# Side-chain swaps in a nanobody against a TonB-domain protein

The binder covers one face of a helix, the neighbouring strand surface and a loop at the chain's end. Its target is a TonB C-terminal domain-containing protein from Paremcibacter congregatus.

Target sequence: MMNIKHMIKIAVATALISLPFVSVNSASANEVADWQGKVGQKIAKKQIYPRSAMRKEIEGSAKIKVSIARTGEIKNFEMIEKTGHDVLDQEVPKLMDRLNPLPTPPASLTDDQLSFVMPISWRLQ

Starting nanobody: QVQLQESGGGLVQPGGSLRLSCAASGTTLSIWGMGWYRQAPGKERELVASILFDGLKIYAESVEGRFTISRDNVKNTLYLQMNSLKPEDTAMYYCRDYVTDSWGQGTQVTVSS

Co-folded model of the target and the binder:
């Protein structure tokens, strides 16, 4: 009994379950929220809807993985989800150039958090 | 110009529940970060919960496990489900859009026996 149960117990220990937990204190959470708000404000200010896309009523969304330095300088970016329209996809590198540098991130961001995903949308009302 | 309208506040007994709503209208940029703040009389406005543009949900320690923030991107509406309410949760609750730095007018939540 002890031998078989010890062997089964060892074999079961290989299961791996990952749950997304977010544990932050209030001061750090406020800093991150405010900083991301400032990033969003700059995106809104610098984003351009290409005239040809607007005339043809082309809409789309992209997800861009961005890595920044502690200064806010954009080190690299990758479109991990394209808009599905060349005219909008071609605007993304231009927008990244206009966004550089992003607002300086707070010191409370870890090195891993200096790589993040920015959603960008072109929507007509 | 984003316009924010909160609703769902009211008077509730301790242990009760309320669901706050914040309807956003205006620009098409509302898929970015939004949050709930509260201010009790004589106190500073404080963060309650946020959804950031990368999807991260952040809660103040005082409400973690009791409050749930959510967003319906089709309706451009931010929600705060408030369970196990305590007298300390009594405050004016405000919705904020981080991109435009816009605030709603607020909705009062009062928790008393």
């Amino acid at each position: 009994m002890m031998n078989i149960k010890h062997m089964i117990k060892i074999a079961v220990a290989t299961a791996l379950i990952s749950l997304p937990f977010v544990s932050v204190n209030s001061a750090s959470a406020n800093e991150v929220a405010d900083w991301q708000g400032k990033v969003g404000q700059k995106i809104a200010k610098k984003q351009i809807y290409p005239r040809s896309a607007m005339r043809k009523e082309i809409e789309g969304s992209a997800k861009i993985k961005v890595s920044i330095a502690r200064t806010g300088e954009i080190k690299n970016f990758e479109m991990i989800e394209k808009t599905g329209h060349d005219v909008l996809d071609q605007e993304v590198p231009k927008l990244m150039d206009r966004l550089n540098p992003l607002p300086t991130p707070p010191a409370s961001l870890t090195d891993d958090q200096l790589s993040f995903v920015m959603p960008i949308s072109w929507r007509l009302q | 110009q984003v316009q924010l309208q909160e609703s769902g506040g009211g008077l509730v007994q301790p242990g009760g529940s309320l669901r706050l709503s914040c309807a956003a209208s205006g620009t098409t940029l509302s898929i970015w970060g939004m949050g709930w703040y509260r201010q009790a009389p004589g106190k500073e406005r404080e963060l309650v919960a946020s959804i950031l543009f990368d999807g991260l949900k952040i809660y103040a320690e005082s409400v973690e496990g009791r409050f749930t923030i959510s967003r319906d991107n089709v309706k451009n509406t931010l929600y705060l489900q408030m369970n196990s309410l305590k007298p300390e949760d009594t405050a004016m609750y405000y919705c904020r859009d981080y991109v435009t730095d816009s605030w709603g007018q607020g909705t009062q939540v009062t928790v008393s026996s």

All structures and binding outcomes here are computed, not measured. Each step makes one swap in the parent, the best design so far. Numbering runs sequentially along each chain rather than following an antibody scheme.

## Step 1

Q: Binder T28, in CDR1, rests against target R123. What does T28→Q do?

A: It is predicted to be harmless, and the parent stays. Glutamine lies against target Q125 instead, apparently trading one peripheral contact for another.

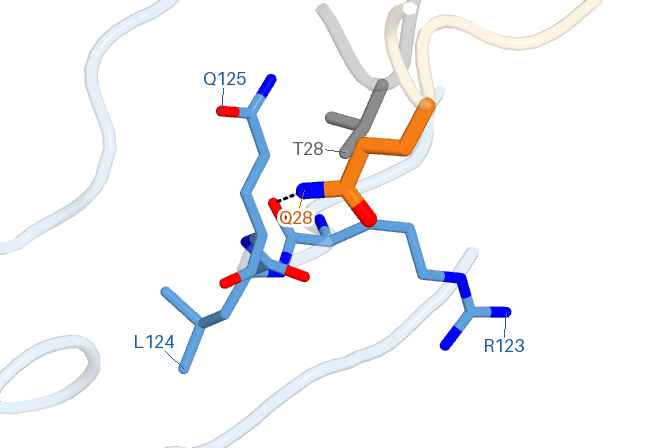
T28→Q near target R123, L124 and Q125, with the old side chain gray, the new one orange and the target blue. These views use one predicted model apiece and draw its polar contacts as dashes; the text goes by what most predictions agree on, which may be fewer bonds.

## Step 2

Q: Binder W32, in CDR1, contacts target G40, I43 and P119 and hydrogen-bonds to the P119 backbone. How does W32→L fare?

A: It comes out level in the prediction and is not kept. Leucine retains target I43 and P119, while binder Y37 gains a hydrogen bond to target N30. Together these may offset the lost indole contacts.

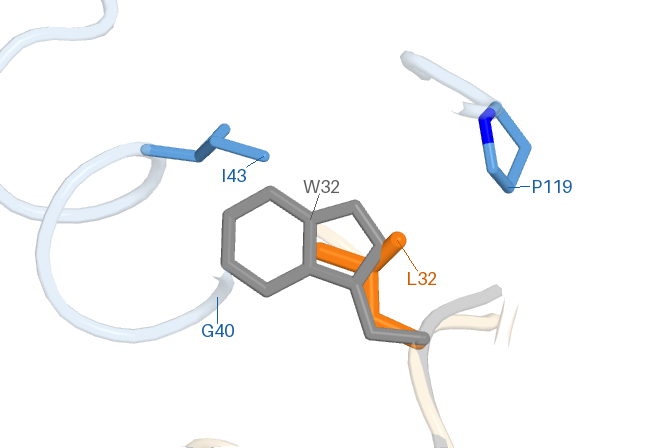
W32→L beside target G40, I43 and P119, with the old binder laid onto the new pose.

## Step 3

Q: Binder F53, in CDR2, sits against target Q36, V39, F116 and P119. What follows from F53→L?

A: A weaker binder is expected, so the parent stands. The model finds no reliable placement, which leaves the cause uncertain.

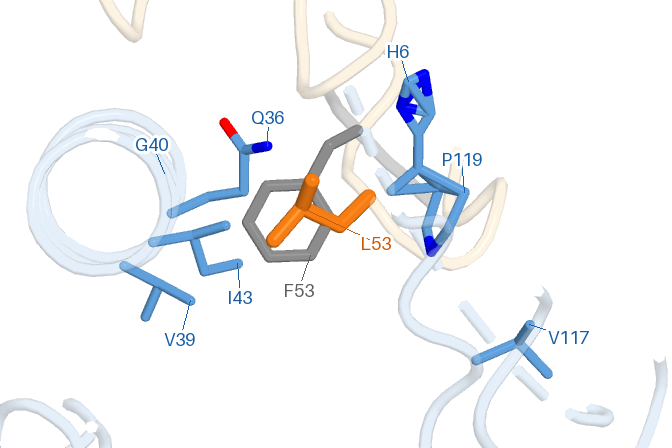
F53→L among target Q36, V39, I43, V117 and P119.

## Step 4

Q: The backbone of binder G26, in CDR1, hydrogen-bonds to target Q125. Does G26→S matter?

A: The prediction hardly moves, and glycine stays. Serine makes no lasting target contact, suggesting that this bond contributes little.

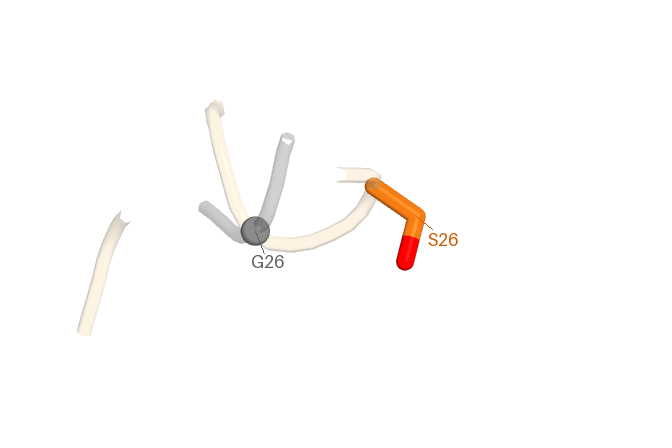
G26→S, with the old binder laid onto the new pose and no target residue close enough to draw.

## Step 5

Q: Binder G33, in CDR1, has no consistent target contact. What about G33→A?

A: It comes out far ahead in the prediction and becomes the parent. Alanine only grazes target Q36, but binder Y37 now hydrogen-bonds to target N30, and the binder F53 backbone to target Q36. The methyl group may help indirectly, by restricting the backbone and positioning its neighbours.

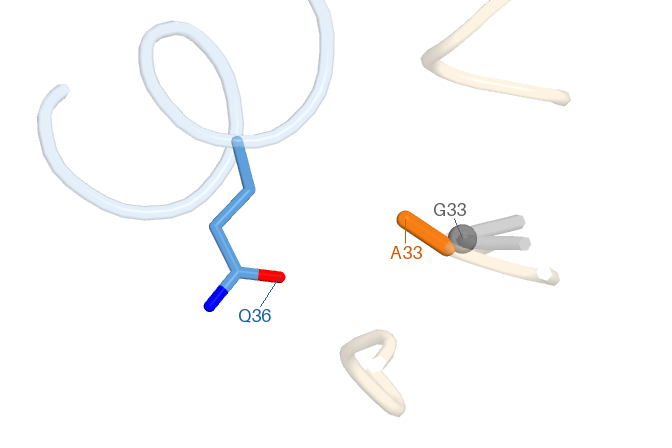
G33→A beside target Q36.

## Step 6

Q: Binder I58, in CDR2, leans on target A29. How does I58→N compare?

A: It is superior by the score and is carried forward. Asparagine contacts target V24 as well as A29. A neutral amide may suit this spot near the start of the helix, where backbone groups can be exposed.

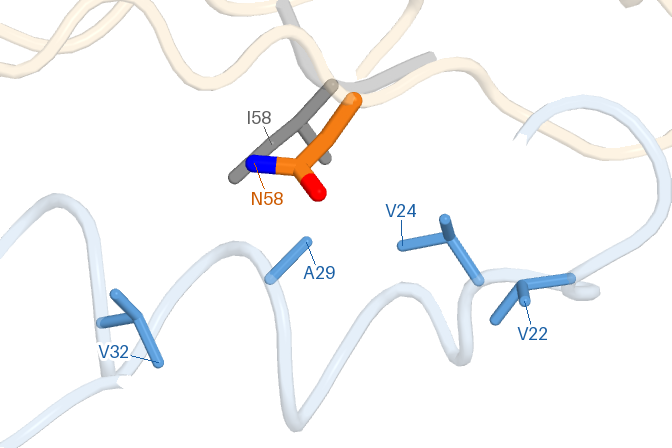
I58→N near target V22, V24, A29 and V32.

## Step 7

Q: Binder S30, in CDR1, hydrogen-bonds to target Q47 and lies against target S121, their backbones bonded. What does S30→G change?

A: The two designs are expected to bind about equally, so serine remains. Glycine merely brushes target R123. Several contacts disappear, but new ones may compensate, including binder T28 with target A44 and binder L29 with target G40.

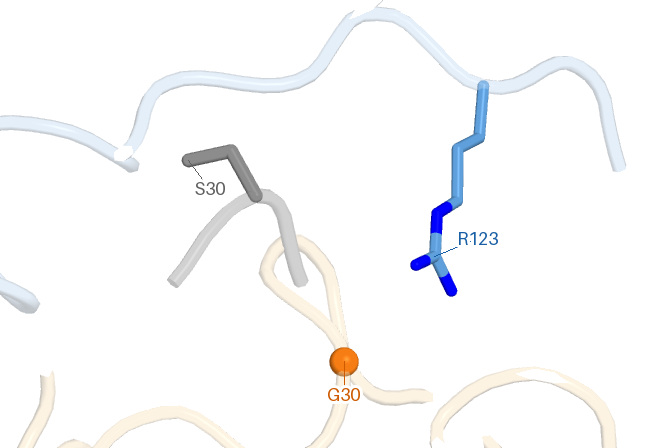
S30→G near target R123, with the old binder laid onto the new pose.

## Step 8

Q: Binder F53 now touches target Q36, V39, F116, M118 and P119, with a backbone hydrogen bond to Q36. How does F53→L fare in this parent?

A: It is predicted to be very harmful and is dropped. Leucine keeps only the backbone bond and the contact with target P119. The binder shifts, and its S30 loses both hydrogen bonds, so a poor local fit seems to spread to CDR1.

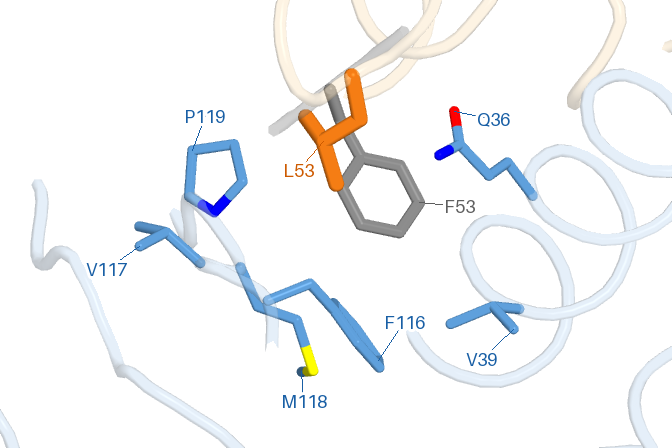
F53→L against target Q36, V39, F116, M118 and P119.

## Step 9

Q: Binder D54, in CDR2, hydrogen-bonds to target Q36 and contacts target F116. What is the effect of D54→N?

A: The variant falls far behind in the prediction and is discarded. Asparagine only skims target Q36, F116 and V117, the pose moves, and binder S30 loses its bonds. The two side chains have similar shapes, so charge or hydrogen-bond accepting ability probably matters.

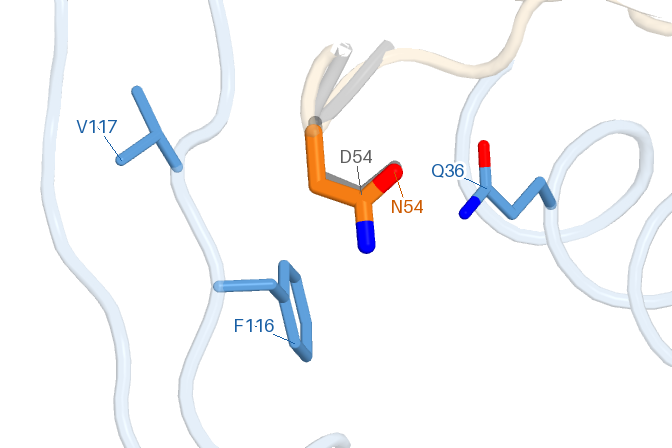
D54→N near target Q36, F116 and V117, with the old binder laid onto the new pose.

## Step 10

Q: Binder F53 spans the target's helix and strand, from Q36 and V39 to F116, M118 and P119. What happens with F53→M?

A: It is expected to be a much weaker binder, and the parent holds. Methionine keeps these contacts except target F116, yet the pose shifts and binder S30 again loses its bonds. A flexible chain may not brace the interface as the ring does.

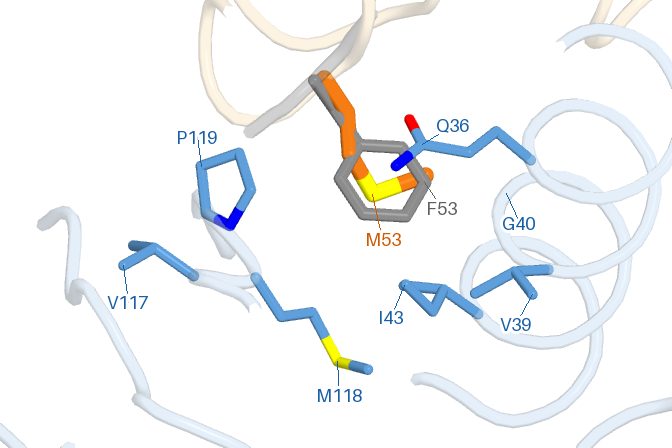
F53→M among target Q36, V39, M118 and P119.

## Step 11

Q: Binder T28 now only grazes target R123. How does T28→E turn out?

A: It is far inferior by the score and is left out. Glutamate finds no stable partner despite the nearby arginine. Binder S30 loses its bonds, and binder I31 leaves target I43. Since glutamine was tolerated in an earlier parent, the charge may be what unsettles CDR1.

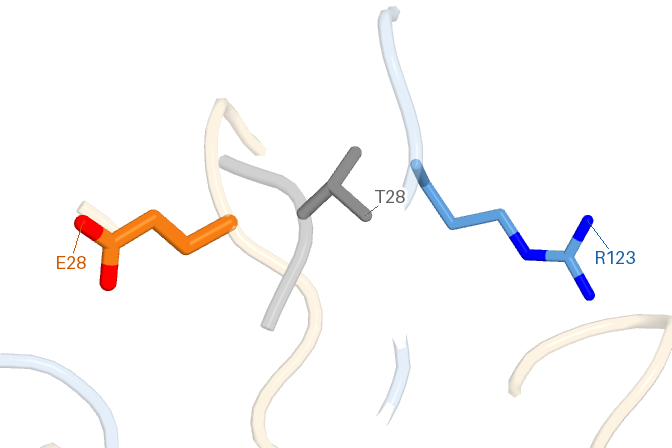
T28→E near target R123.

## Step 12

Q: Binder S30 bonds to target Q47 and the target S121 backbone. What does S30→T bring?

A: The swap is predicted to be harmful, so serine stays. Threonine preserves both bonds and adds packing against target Q47. The contacts do not explain this outcome.

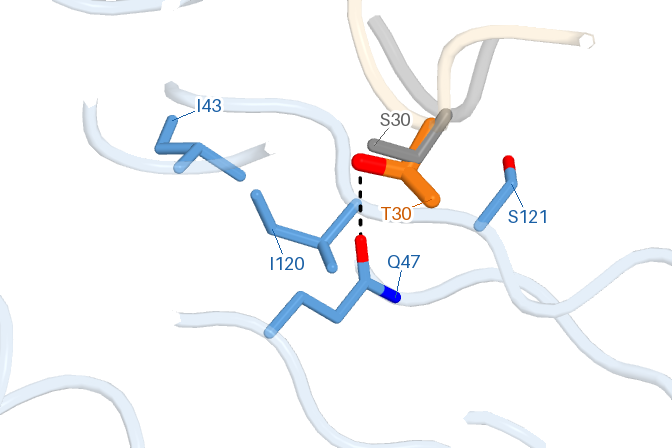
S30→T beside target I43, Q47, I120 and S121.

## Step 13

Q: Binder N58 lies against target V24 and A29. How does N58→D compare?

A: It comes out far behind in the prediction and is not adopted. Aspartate scarcely reaches target A29, and binder D54 loses its bond to target Q36. A charge is probably costly beside these nonpolar residues.

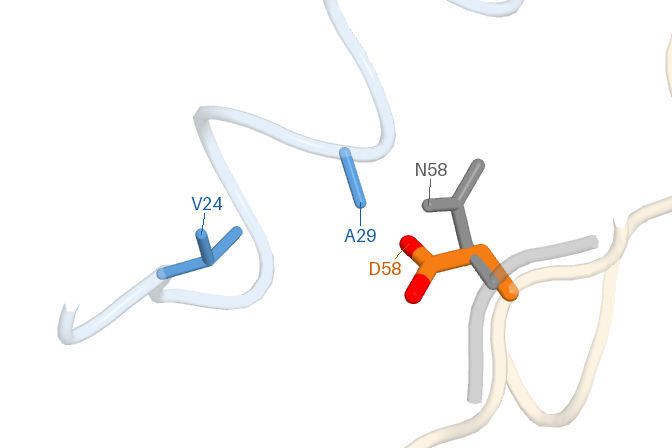
N58→D near target V24 and A29.

## Step 14

Q: Binder F53 contacts target Q36, V39, F116, M118 and P119. What results from F53→G?

A: It is expected to be a stronger binder and becomes the parent. Glycine just brushes target V117 and P119, and the pose shifts. Binder L47 and S50 gain contact with target A33, and S50 replaces binder D54 in bonding to target Q36, while binder Y37 loses its bond to target N30. Removing the side chain may permit a new fit that leucine and methionine obstruct.

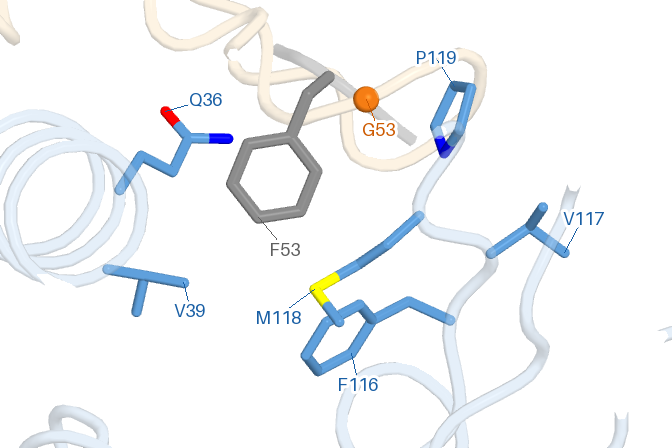
F53→G near target Q36, V39, F116, V117 and P119.

## Step 15

Q: Binder N58 now contacts target A29 and V32 and hydrogen-bonds to the A29 backbone. What does N58→D do here?

A: It is predicted to be very harmful and is set aside. Only the contact with target V32 survives, and binder L52 and N73 lose target W35 and R123, respectively. Aspartate's side chain cannot donate a hydrogen bond, which likely adds to the cost of its charge.

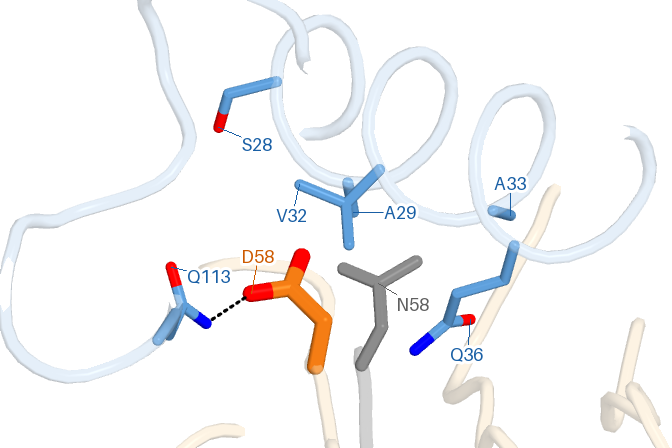
N58→D near target A29, V32, A33 and Q36.

## Step 16

Q: With binder N58 bonded to the target A29 backbone, how does the reversal N58→I fare?

A: It is inferior by the score, so asparagine remains. Isoleucine still touches target A29 and V32 but cannot make the hydrogen bond, a plausible cause of the decline.

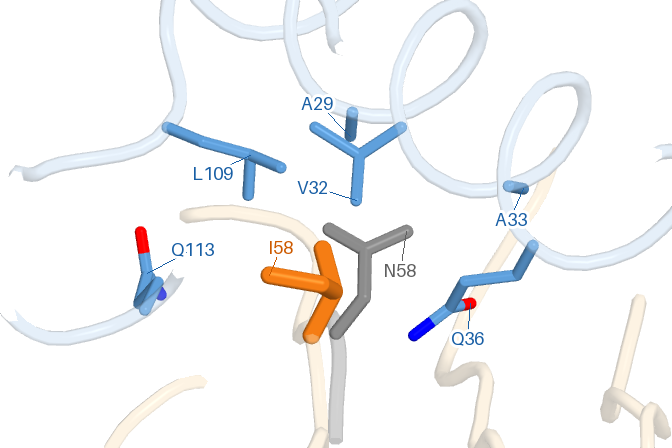
N58→I beside target A29, V32 and A33.

## Step 17

Q: Binder L52, in CDR2, nestles against target W35, Q36 and V39. What about L52→I?

A: It is predicted to be harmless but no improvement, and leucine stays. Isoleucine keeps target Q36 and V39 but loses W35, while binder L47 gains target N30. Either nonpolar shape seems adequate.

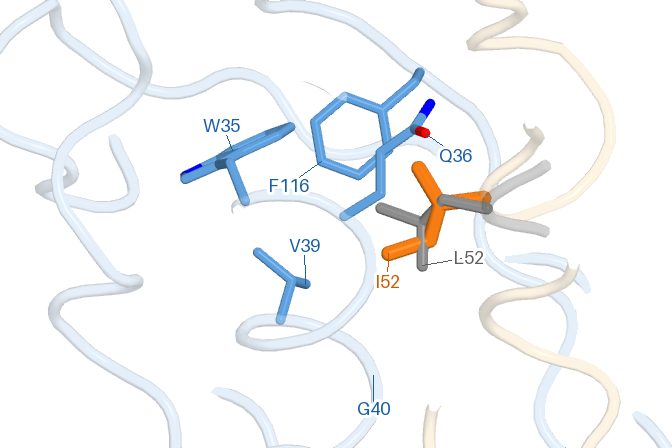
L52→I near target W35, Q36 and V39.

## What this target wants

The best design comes from step 14, carries G33→A/F53→G/I58→N, and is far ahead of the start in the prediction, with a confidently modelled interface.

Final nanobody: QVQLQESGGGLVQPGGSLRLSCAASGTTLSIWAMGWYRQAPGKERELVASILGDGLKNYAESVEGRFTISRDNVKNTLYLQMNSLKPEDTAMYYCRDYVTDSWGQGTQVTVSS

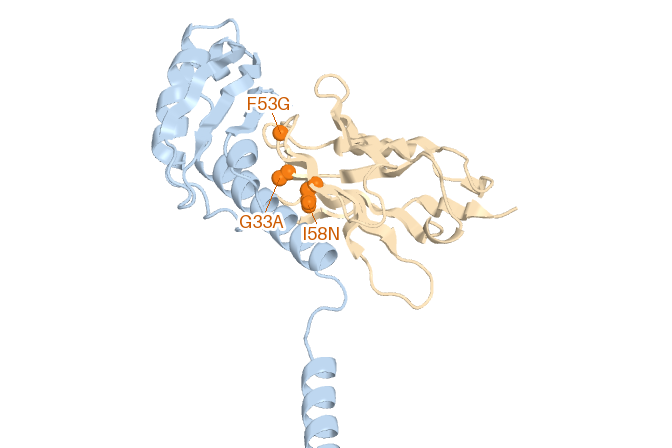
The final complex, with the target pale blue, the binder pale orange and the changed side chains as orange spheres.

The predictions favor nonpolar coverage of the target helix, with binder L47 on A29 and A33, L52 on W35, Q36 and V39, and I31, Y98 and V99 around G37 and G40. Binder W32 covers target P119 and I120, and binder L56 reaches target W35 and F116. Hydrogen bonds from binder S50 to target Q36 and from the binder Y98 backbone to target Q41 accompany this packing.

Among the binder residues tried, the predictions favor alanine at 33, glycine at 53 and a neutral hydrogen-bond donor, asparagine, at 58. They also favor keeping binder D54, which forms a salt bridge with target K63 in the final model. They count against acidic side chains at binder positions 28 and 58, threonine at 30, leucine or methionine at 53, and asparagine at 54.